# Reshaping a nanobody's interface with an XdhC family protein

The starting design is a nanobody that lies across a helix of an XdhC family protein from a Chloroflexota bacterium, touching it with all three complementarity-determining regions (CDRs) and part of its framework. All structures here are computed, and every verdict on binding is a prediction from a modelled interface, not a measurement.

Target sequence: MNATSIYNEIQSSLKKGERIAIATVVKTVGAAPCGVGTKMVVRADGTTYGSFSGPNIDGRVAHEALQAIQEGRTYVTHFHMDADQGEAVGSCGATLEVFIEILRPEPRLILARPPPG

Starting nanobody: EVQLVESGGGLVQPGGSLRLSCTASGMFSSIIYMGWYRQAPGNQRELAATIGGTGVTFYADSVKGRFTISRDKNTVYLQMNSLKPEDTAVYYCHLRARISRYYASDYWGQGTQVTVSS

Folding the sequences together gives this model.
């Protein structure tokens, strides 16, 4: 996956008027399956582009990002990885710090504000 | 301490039905999502179905139309209809819970065996 491909997926989704999440690994502790800067795009229908190189971790991140899309919340969270969660043996005790960012279609021009309460 | 208590597994013939349940208890702020993963011998644990705190559901392609996930407060249910031998697995309840403003954790049940066999 290269930066051009992920930008194309982001733009395609935004042009369809969809809210999406971008999950980015911002820190790793231990023997993680992927490096800092690895990204995954998560769409509102739960489909993804990109991978953190683990089917269990990919699913966990995607489903949390799906909830974040519904809530409209950008935040950082942590995922602990170990063998009893179906992760690869080499991931024993690894932790990923993941930034989940919500991107919205371009805002429409706002000509008025709600009346003050 | 957060605890997950599962029930409802068992042996059933092909075409049969089972209903799994799982109740979460303990100290957490909110449910991000609950769901069911399954693991057949020799395979990786895989997602079967999830339901989020917002009510959004997701199903693996292999179970769509046959499994229905639902939630009542801290209890999640998985209704499994039209069961097939390939559904044979240990089914694990999963909770992704918000503990504090910026911290979430994952909790897993002990697993319940579902066996679909003539």
């Amino acid at each position: 996956m290269n930066a051009t491909s992920i930008y194309n997926e982001i733009q395609s989704s935004l042009k369809k008027g969809e809210r999406i999440a971008i999950a980015t690994v911002v820190k790793t502790v231990g023997a993680a399956p992927c490096g800092v800067g690895t990204k995954m795009v998560v769409r509102a229908d739960g489909t993804t582009y990109g991978s953190f190189s683990g089917p269990n971790i990919d699913g966990r991140v995607a489903h949390e990002a799906l909830q974040a899309i519904q809530e409209g919340r950008t935040y950082v969270t942590h995922f602990h990885m170990d063998a009893d969660q179906g992760e690869a043996v080499g991931s024993c005790g690894a932790t990923l710090e993941v930034f989940i960012e919500i991107l919205r279609p371009e805002p429409r021009l706002i000509l008025a504000r709600p009346p003050p309460g | 301490e957060v605890q997950l208590v599962e029930s409802g597994g068992g042996l059933v013939q092909p075409g049969g039905s089972l209903r799994l349940s799982c109740t979460a208890s303990g100290m957490f702020s909110s449910i991000i999502y609950m769901g069911w993963y399954r693991q057949a011998p020799g395979n990786q644990r895989e997602l079967a179905a999830t339901i989020g705190g917002t009510g959004v559901t997701f199903y693996a392609d292999s179970v769509k139309g046959r499994f229905t996930i639902s939630r009542d407060k801290n209890t999640v249910y998985l209704q499994m209809n039209s069961l097939k031998p390939e559904d044979t697995a240990v089914y694990y309840c999963h909770l992704r819970a918000r503990i504090s403003r910026y911290y979430a954790s994952d909790y897993w049940g002990q697993g319940t065996q579902v066996t679909v066999s003539s």

Numbering is sequential along each chain and follows no antibody scheme. In CDR1, Ile32 and Tyr33 cover the target helix between Arg60 and Gln67, while CDR2 meets target His63, Gln67 and Gln70. CDR3 supplies salt bridges: Arg96 to target Glu64, Arg98 to target Glu71, and Asp106 to target Arg60. Each mutant is built from, and compared with, the best design so far, called the reference.

## Mutant 1

With p.Thr54Ile/p.Ala104Gly, the modelled interface is about the same, and the starting design remains the reference. In CDR2, Thr54 hydrogen-bonds to target Gln67 and rests against Gln70; isoleucine has no hydroxyl and finds no lasting contact. CDR3 position 104 only grazes the target as either alanine or glycine. Binder Tyr33 also loses a hydrogen bond, but new packing of Tyr103 against target His78 may offset the losses.

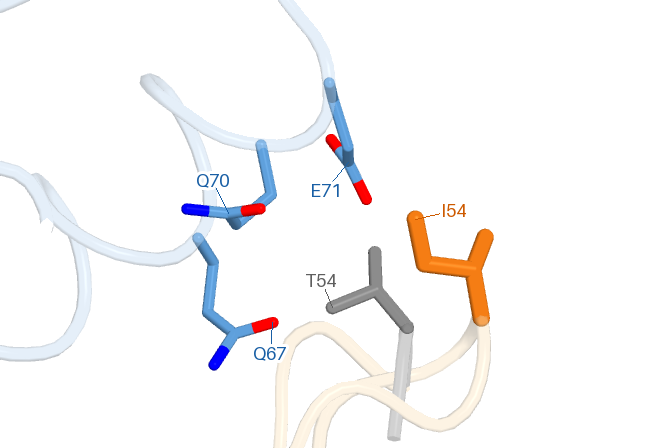
The p.Thr54Ile replacement, with the old side chain gray, the new one orange, and target Gln67, Gln70 and Glu71 blue. Only one of the repeated predictions is pictured each time, with dashes for its possible hydrogen bonds; a bond that most other predictions lack is treated as absent in the text.

## Mutant 2

The CDR3 pair p.Arg101Tyr/p.Tyr103Arg leaves the modelled interface essentially unchanged and is not kept. Binder Arg101 only brushes target Arg73, and neither new side chain settles against the target. Moving a charge between such peripheral positions seems to matter little.

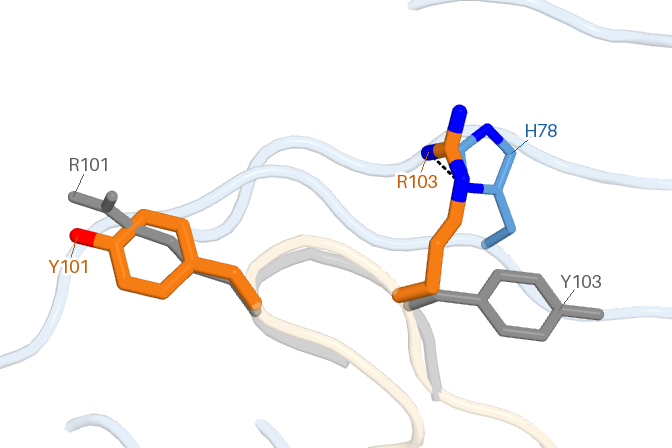
The p.Arg101Tyr/p.Tyr103Arg replacements, shown with target His78.

## Mutant 3

Under p.Gly52His/p.Phe58Arg/p.Arg96Gln, the modelled interface deteriorates sharply, and no reliable pose emerges. In the reference, binder Arg96 pairs with target Glu64 and reaches the target strand at Thr77, His78 and Phe79. Shorter, neutral glutamine cannot form that salt bridge. CDR2 also gives up the Phe58 ring against target His63 and gains bulk at position 52, so the blame cannot be assigned to one replacement.

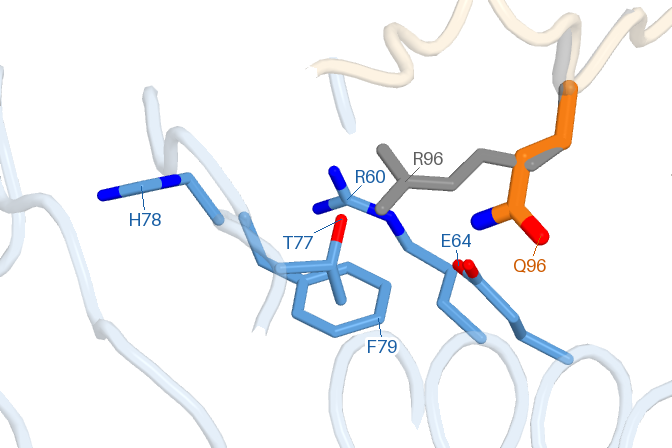
The p.Arg96Gln replacement laid onto the reference pose, with target Arg60, Glu64, Thr77, His78 and Phe79.

## Mutant 4

Next comes p.Tyr33Lys/p.Arg101Asp, and the modelled interface deteriorates severely, leaving the nanobody's placement uncertain. Binder Tyr33 normally lies against target His63 and Glu64 and hydrogen-bonds to the Arg60 backbone. Lysine offers a flexible, charged chain in place of that flat ring and hydroxyl. Since binder Arg101 hardly meets the target, losing the tyrosine is the likelier cause.

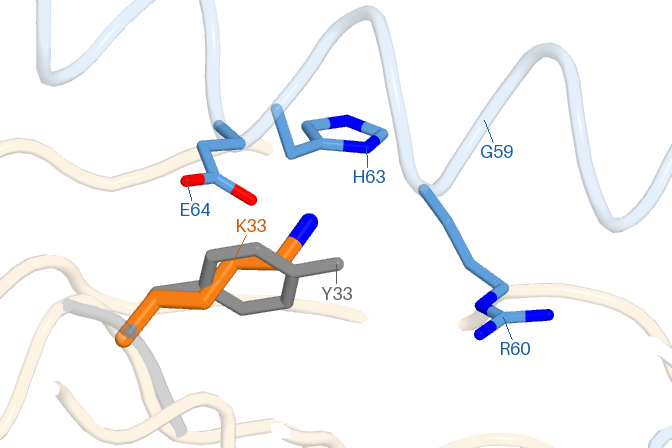
The p.Tyr33Lys replacement overlaid on the reference pose, with target Gly59, Arg60, His63 and Glu64.

## Mutant 5

With p.Ser29Arg/p.Ala104Asn, the modelled interface improves, and this mutant becomes the reference. Where Ala104 merely skims target Thr77 and His78, the asparagine amide hydrogen-bonds to target Glu64. Binder His94 and Asp106 also gain packing against target Arg60. CDR1 position 29 makes no stable contact before or after, so Asn104 is the more plausible contributor, although the two are not separated here.

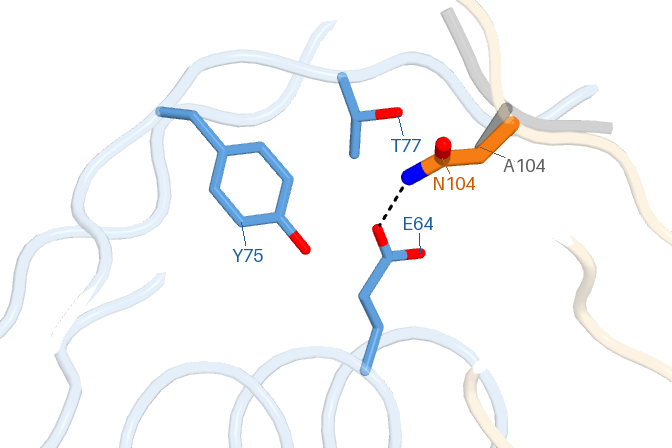
The p.Ala104Asn replacement, with target Glu64, Tyr75 and Thr77.

## Mutant 6

The combination p.Tyr33Lys/p.Val56Trp makes the modelled interface deteriorate greatly, with no dependable pose. The binder again loses its tyrosine from the target helix, while bulky tryptophan replaces the CDR2 valine beside target Gln70. Both mutants carrying Lys33 fare alike, which points toward the lysine without clearing the tryptophan.

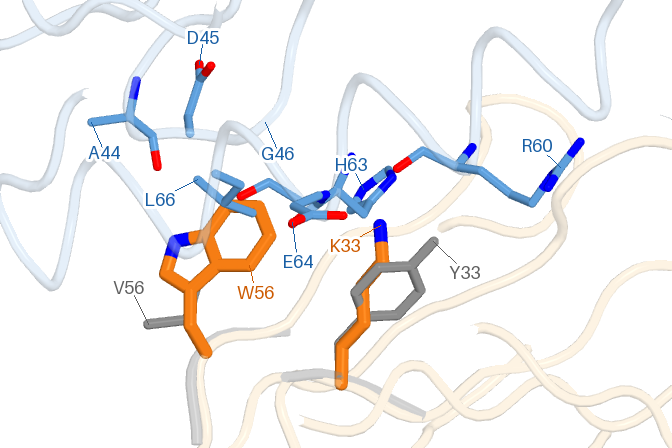
The p.Tyr33Lys/p.Val56Trp replacements laid onto the reference pose, with target residues including Asp45, Arg60, His63, Glu64 and Leu66.

## Mutant 7

After p.Ile32Ala/p.Gly52Met/p.Phe58Gly, the modelled interface deteriorates drastically, and the nanobody cannot be placed with confidence. In the reference, Ile32 leans on target Glu64 and Gln67, and Phe58 on target Gly46 and His63. Alanine and glycine remove much of that nonpolar surface, and methionine at binder position 52 apparently cannot make up for it.

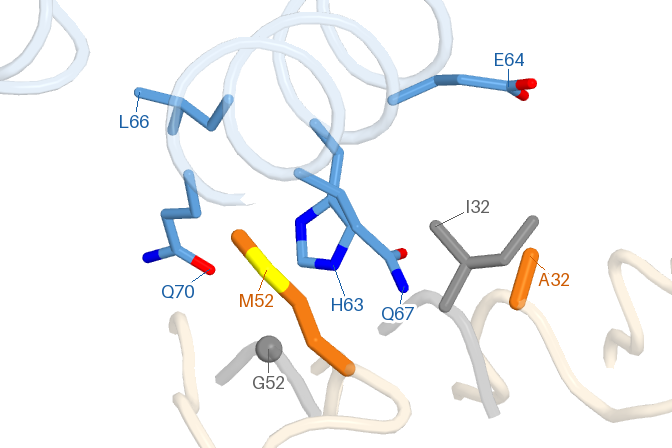
The p.Ile32Ala/p.Gly52Met replacements, with target His63, Glu64, Leu66, Gln67 and Gln70.

## Mutant 8

Given p.Ile32Val/p.Thr50Phe/p.Phe58Met, the modelled interface deteriorates, and the reference stands. The smaller Val32 keeps target Gln67 but loses Glu64. In CDR2, Phe50 and Met58 both reach target Leu66, although position 58 lets go of target His63. Binder Arg45 also loses its hydrogen bond to the backbone of target Asp84, and binder His94 and Arg96 lose some packing. The added hydrophobic contact seems too little to repay these losses.

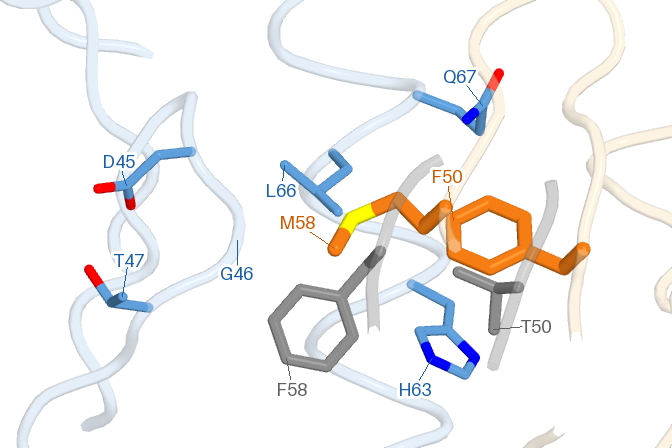
The p.Thr50Phe/p.Phe58Met replacements, with target residues including Gly46, His63 and Leu66.

## Mutant 9

This mutant carries p.Gly52Ala/p.Val56Ile/p.Tyr103Asp, and its modelled interface deteriorates steeply. Ala52 now presses on target His63, Ile56 meets target Asp45 and Leu66 instead of Gln70, and Asp103 finds no regular partner. The pose shifts, and binder Tyr33 and Arg96 both lose packing against target Glu64. New contacts in CDR2 may thus come at the expense of central ones.

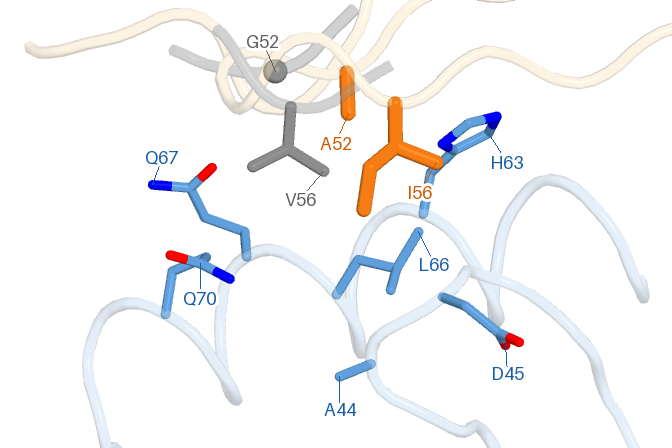
The p.Gly52Ala/p.Val56Ile replacements, with target residues including Asp45, His63, Leu66 and Gln70.

## Mutant 10

This mutant carries p.Val56Ile/p.Phe58Leu; the modelled interface improves, and both replacements join the reference. Ile56, one carbon larger than valine, keeps target Gln70 and adds Leu66. Leu58 retains target Gly46 and His63 and adds Ala62, while binder Thr50 gains a hydrogen bond to target His63. Branched aliphatic side chains appear to fit this partly nonpolar patch well. Ile56 also occurs in mutant 9, so its value probably depends on the replacements around it.

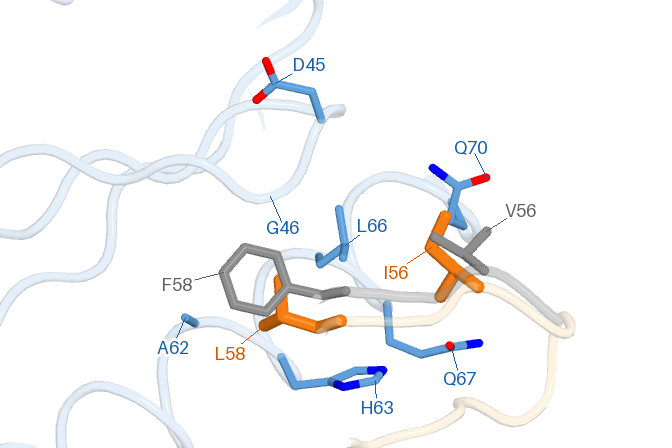
The p.Val56Ile/p.Phe58Leu replacements, with target residues including Gly46, Ala62, His63, Leu66 and Gln70.

## Mutant 11

When p.Leu58Phe/p.Asn104Ala restores two starting residues, the modelled interface deteriorates sharply. Phe58 lacks leucine's contact with target Ala62, and Ala104 cannot make the hydrogen bonds that Asn104 now forms with target Glu64 and Thr77. Binder Arg29 and Ile56 are still present, so at least one of Leu58 and Asn104 matters to the prediction.

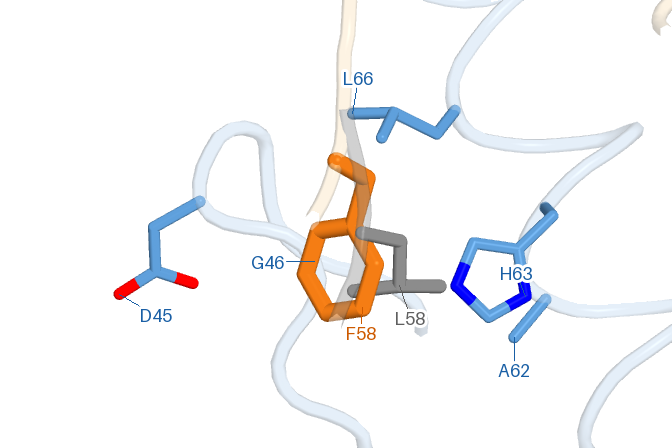
The p.Leu58Phe replacement, with target Asp45, Gly46, Ala62, His63 and Leu66.

## Mutant 12

With p.Thr54Asn/p.Arg98Lys/p.Asp106Pro, the modelled interface deteriorates severely and yields no trustworthy pose. All three original residues have polar partners: Thr54 has target Gln67, Arg98 has target Glu71, and Asp106 has target Arg60. Proline is a natural suspect, since it removes the negative charge and constrains the CDR3 backbone, but it is not tested alone.

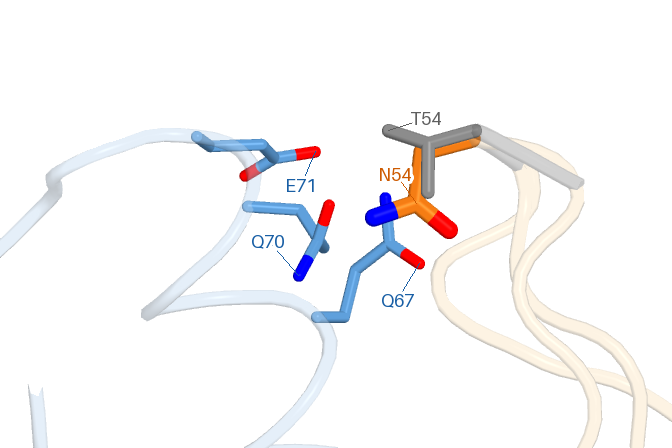
The p.Thr54Asn replacement superimposed on the reference pose, with target Gln67, Gln70 and Glu71.

## Mutant 13

Introducing p.Tyr33Trp/p.Leu58Phe makes the modelled interface deteriorate greatly. Trp33 hydrogen-bonds to the target backbone at His63 instead of Arg60 and no longer covers target Glu64. Framework Tyr37 loses contacts with target Gly59 and Arg60, and Phe58 trades target Ala62 for Leu66. The larger side chains may prevent close seating on the helix, and either could contribute.

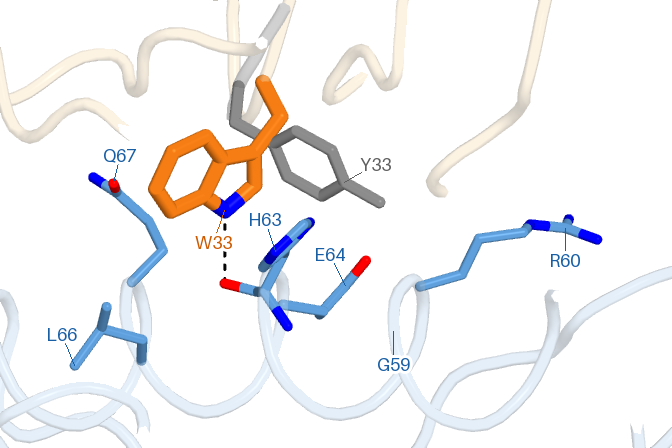
The p.Tyr33Trp replacement, with target residues including Gly59, Arg60, His63 and Glu64.

## Mutant 14

For p.Ile51Leu/p.Thr54Ile/p.Arg96Leu, the modelled interface deteriorates drastically, and the pose is unresolved. Binder Ile51 scarcely reaches the target, and Ile54 is tolerated in mutant 1, so suspicion falls on position 96. Leucine can reproduce neither arginine's salt bridge to target Glu64 nor its hydrogen bonds to target Thr77 and the His78 backbone. Mutant 3 fits the same reading.

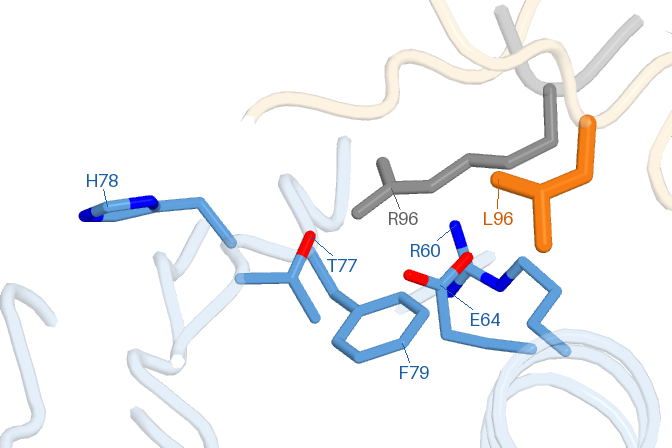
The p.Arg96Leu replacement, with target Arg60, Glu64, Thr77, His78 and Phe79.

## Mutant 15

Under p.Gly52Asp/p.Arg98Lys, the modelled interface holds roughly level, and the reference is retained. Asp52 hydrogen-bonds to target His63 and Gln67, where glycine offers only a backbone bond to His63. However, Lys98 loses the salt bridge to target Glu71, the pose moves, and binder Ile32 loses its packing. Gains and losses may cancel. Position 52 can evidently accept a side chain in this setting, and Arg98 is not indispensable.

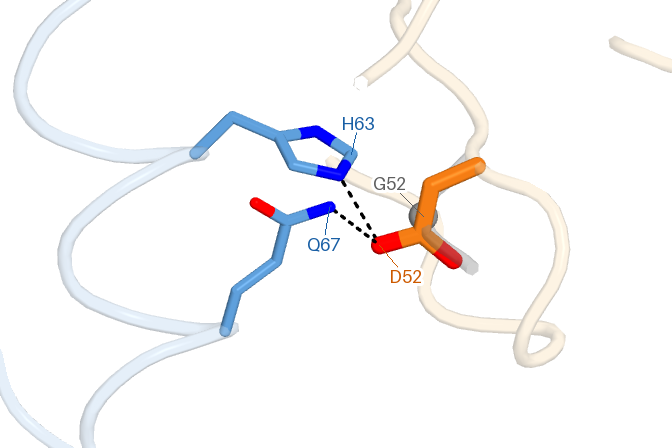
The p.Gly52Asp replacement, with target His63 and Gln67.

## Mutant 16

The pair p.Tyr33Trp/p.His94Tyr causes the modelled interface to deteriorate steeply. Trp33 lies against target Arg60, His63 and Glu64 but lacks tyrosine's hydrogen bond to the Arg60 backbone. In CDR3, Tyr94 touches target Arg60 as histidine does, while Asn104 loses its bond to target Glu64. Together with mutant 13, this suggests that more aromatic surface does not substitute for a well-placed hydroxyl at position 33.

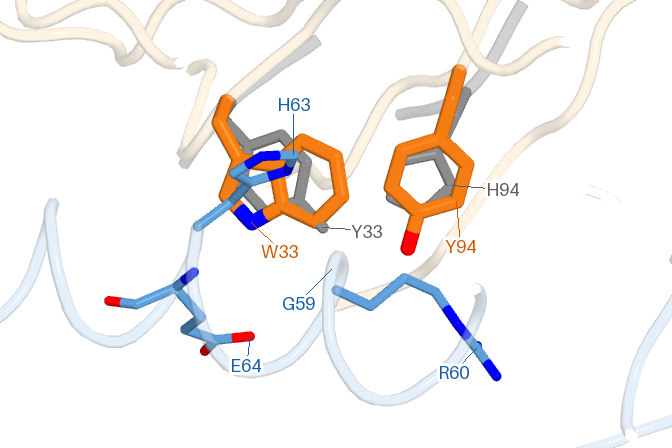
The p.Tyr33Trp/p.His94Tyr replacements, with target Gly59, Arg60, His63 and Glu64.

## Mutant 17

After p.Ile32Pro/p.Gly53Ser/p.Arg101Glu, the modelled interface improves, and all three replacements are carried forward. In CDR2, Ser53 offers target Gln67 a side-chain hydrogen bond in place of glycine's backbone bond, while binder Thr54 loses its own bond there. Pro32 keeps target Gln67 but releases Glu64, which gains a hydrogen bond from binder Tyr33. Leu58 adds target Leu66, and position 101 still has no lasting contact. A subtle reseating on the helix may help, but these mixed changes do not single out a cause.

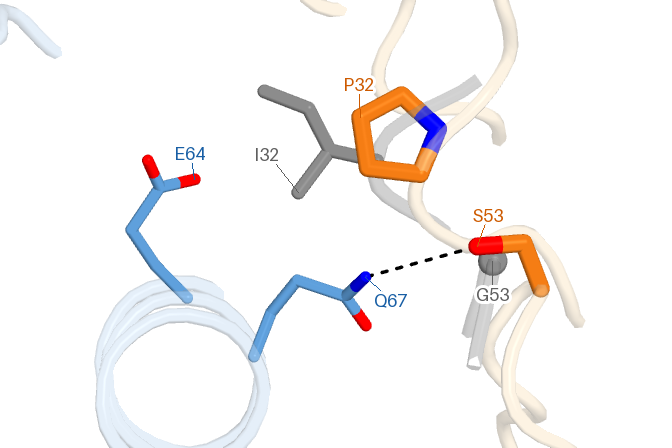
The p.Ile32Pro/p.Gly53Ser replacements, with target Glu64 and Gln67.

## The resulting design

Mutant 17 is the best design overall, carrying p.Ser29Arg/p.Ile32Pro/p.Gly53Ser/p.Val56Ile/p.Phe58Leu/p.Arg101Glu/p.Ala104Asn. Its modelled interface improves greatly on the start and is predicted with confidence.

Final nanobody: EVQLVESGGGLVQPGGSLRLSCTASGMFRSIPYMGWYRQAPGNQRELAATIGSTGITLYADSVKGRFTISRDKNTVYLQMNSLKPEDTAVYYCHLRARISEYYNSDYWGQGTQVTVSS

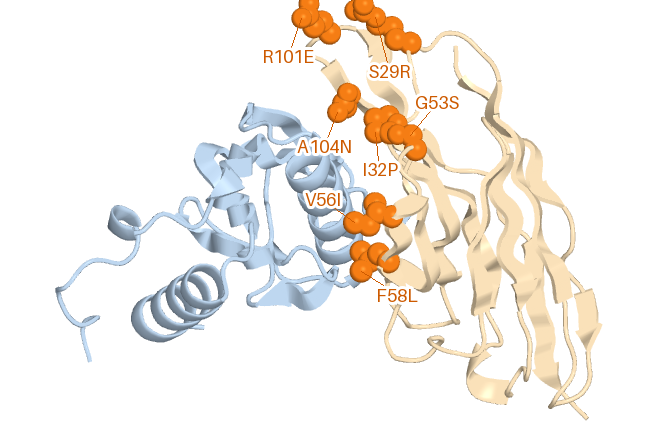
The final complex, with the target pale blue, the binder pale orange, and side chains that differ from the start as orange spheres.

## What this target wants from a binder

The predictions favor a binder that covers the target helix from Pro55 to Gln70 and answers its polar groups. At the center, they favor Tyr33, with its ring on target His63 and hydrogen bonds to target Glu64 and the Arg60 backbone. Around it, they favor positive Arg96 linking target Glu64 to the neighboring strand, and negative Asp106 facing target Arg60. Framework residues, including Tyr37, Arg45 and Trp108, cover the start of the helix.

In CDR2, the favored side chains are branched aliphatics at 56 and 58, near target Leu66, and small hydroxyl-bearing ones at 50 and 53, facing target His63 and Gln67. Asparagine appears preferable to alanine at 104, although it is not among the final design's main contacts.

Every mutant combines replacements, so these preferences remain inferences. The predictions argue against lysine or tryptophan at 33, glutamine or leucine at 96, proline at 106, and abandoning leucine at 58. Above all, they disfavor extra packing that costs the central contacts with target Arg60, His63 and Glu64.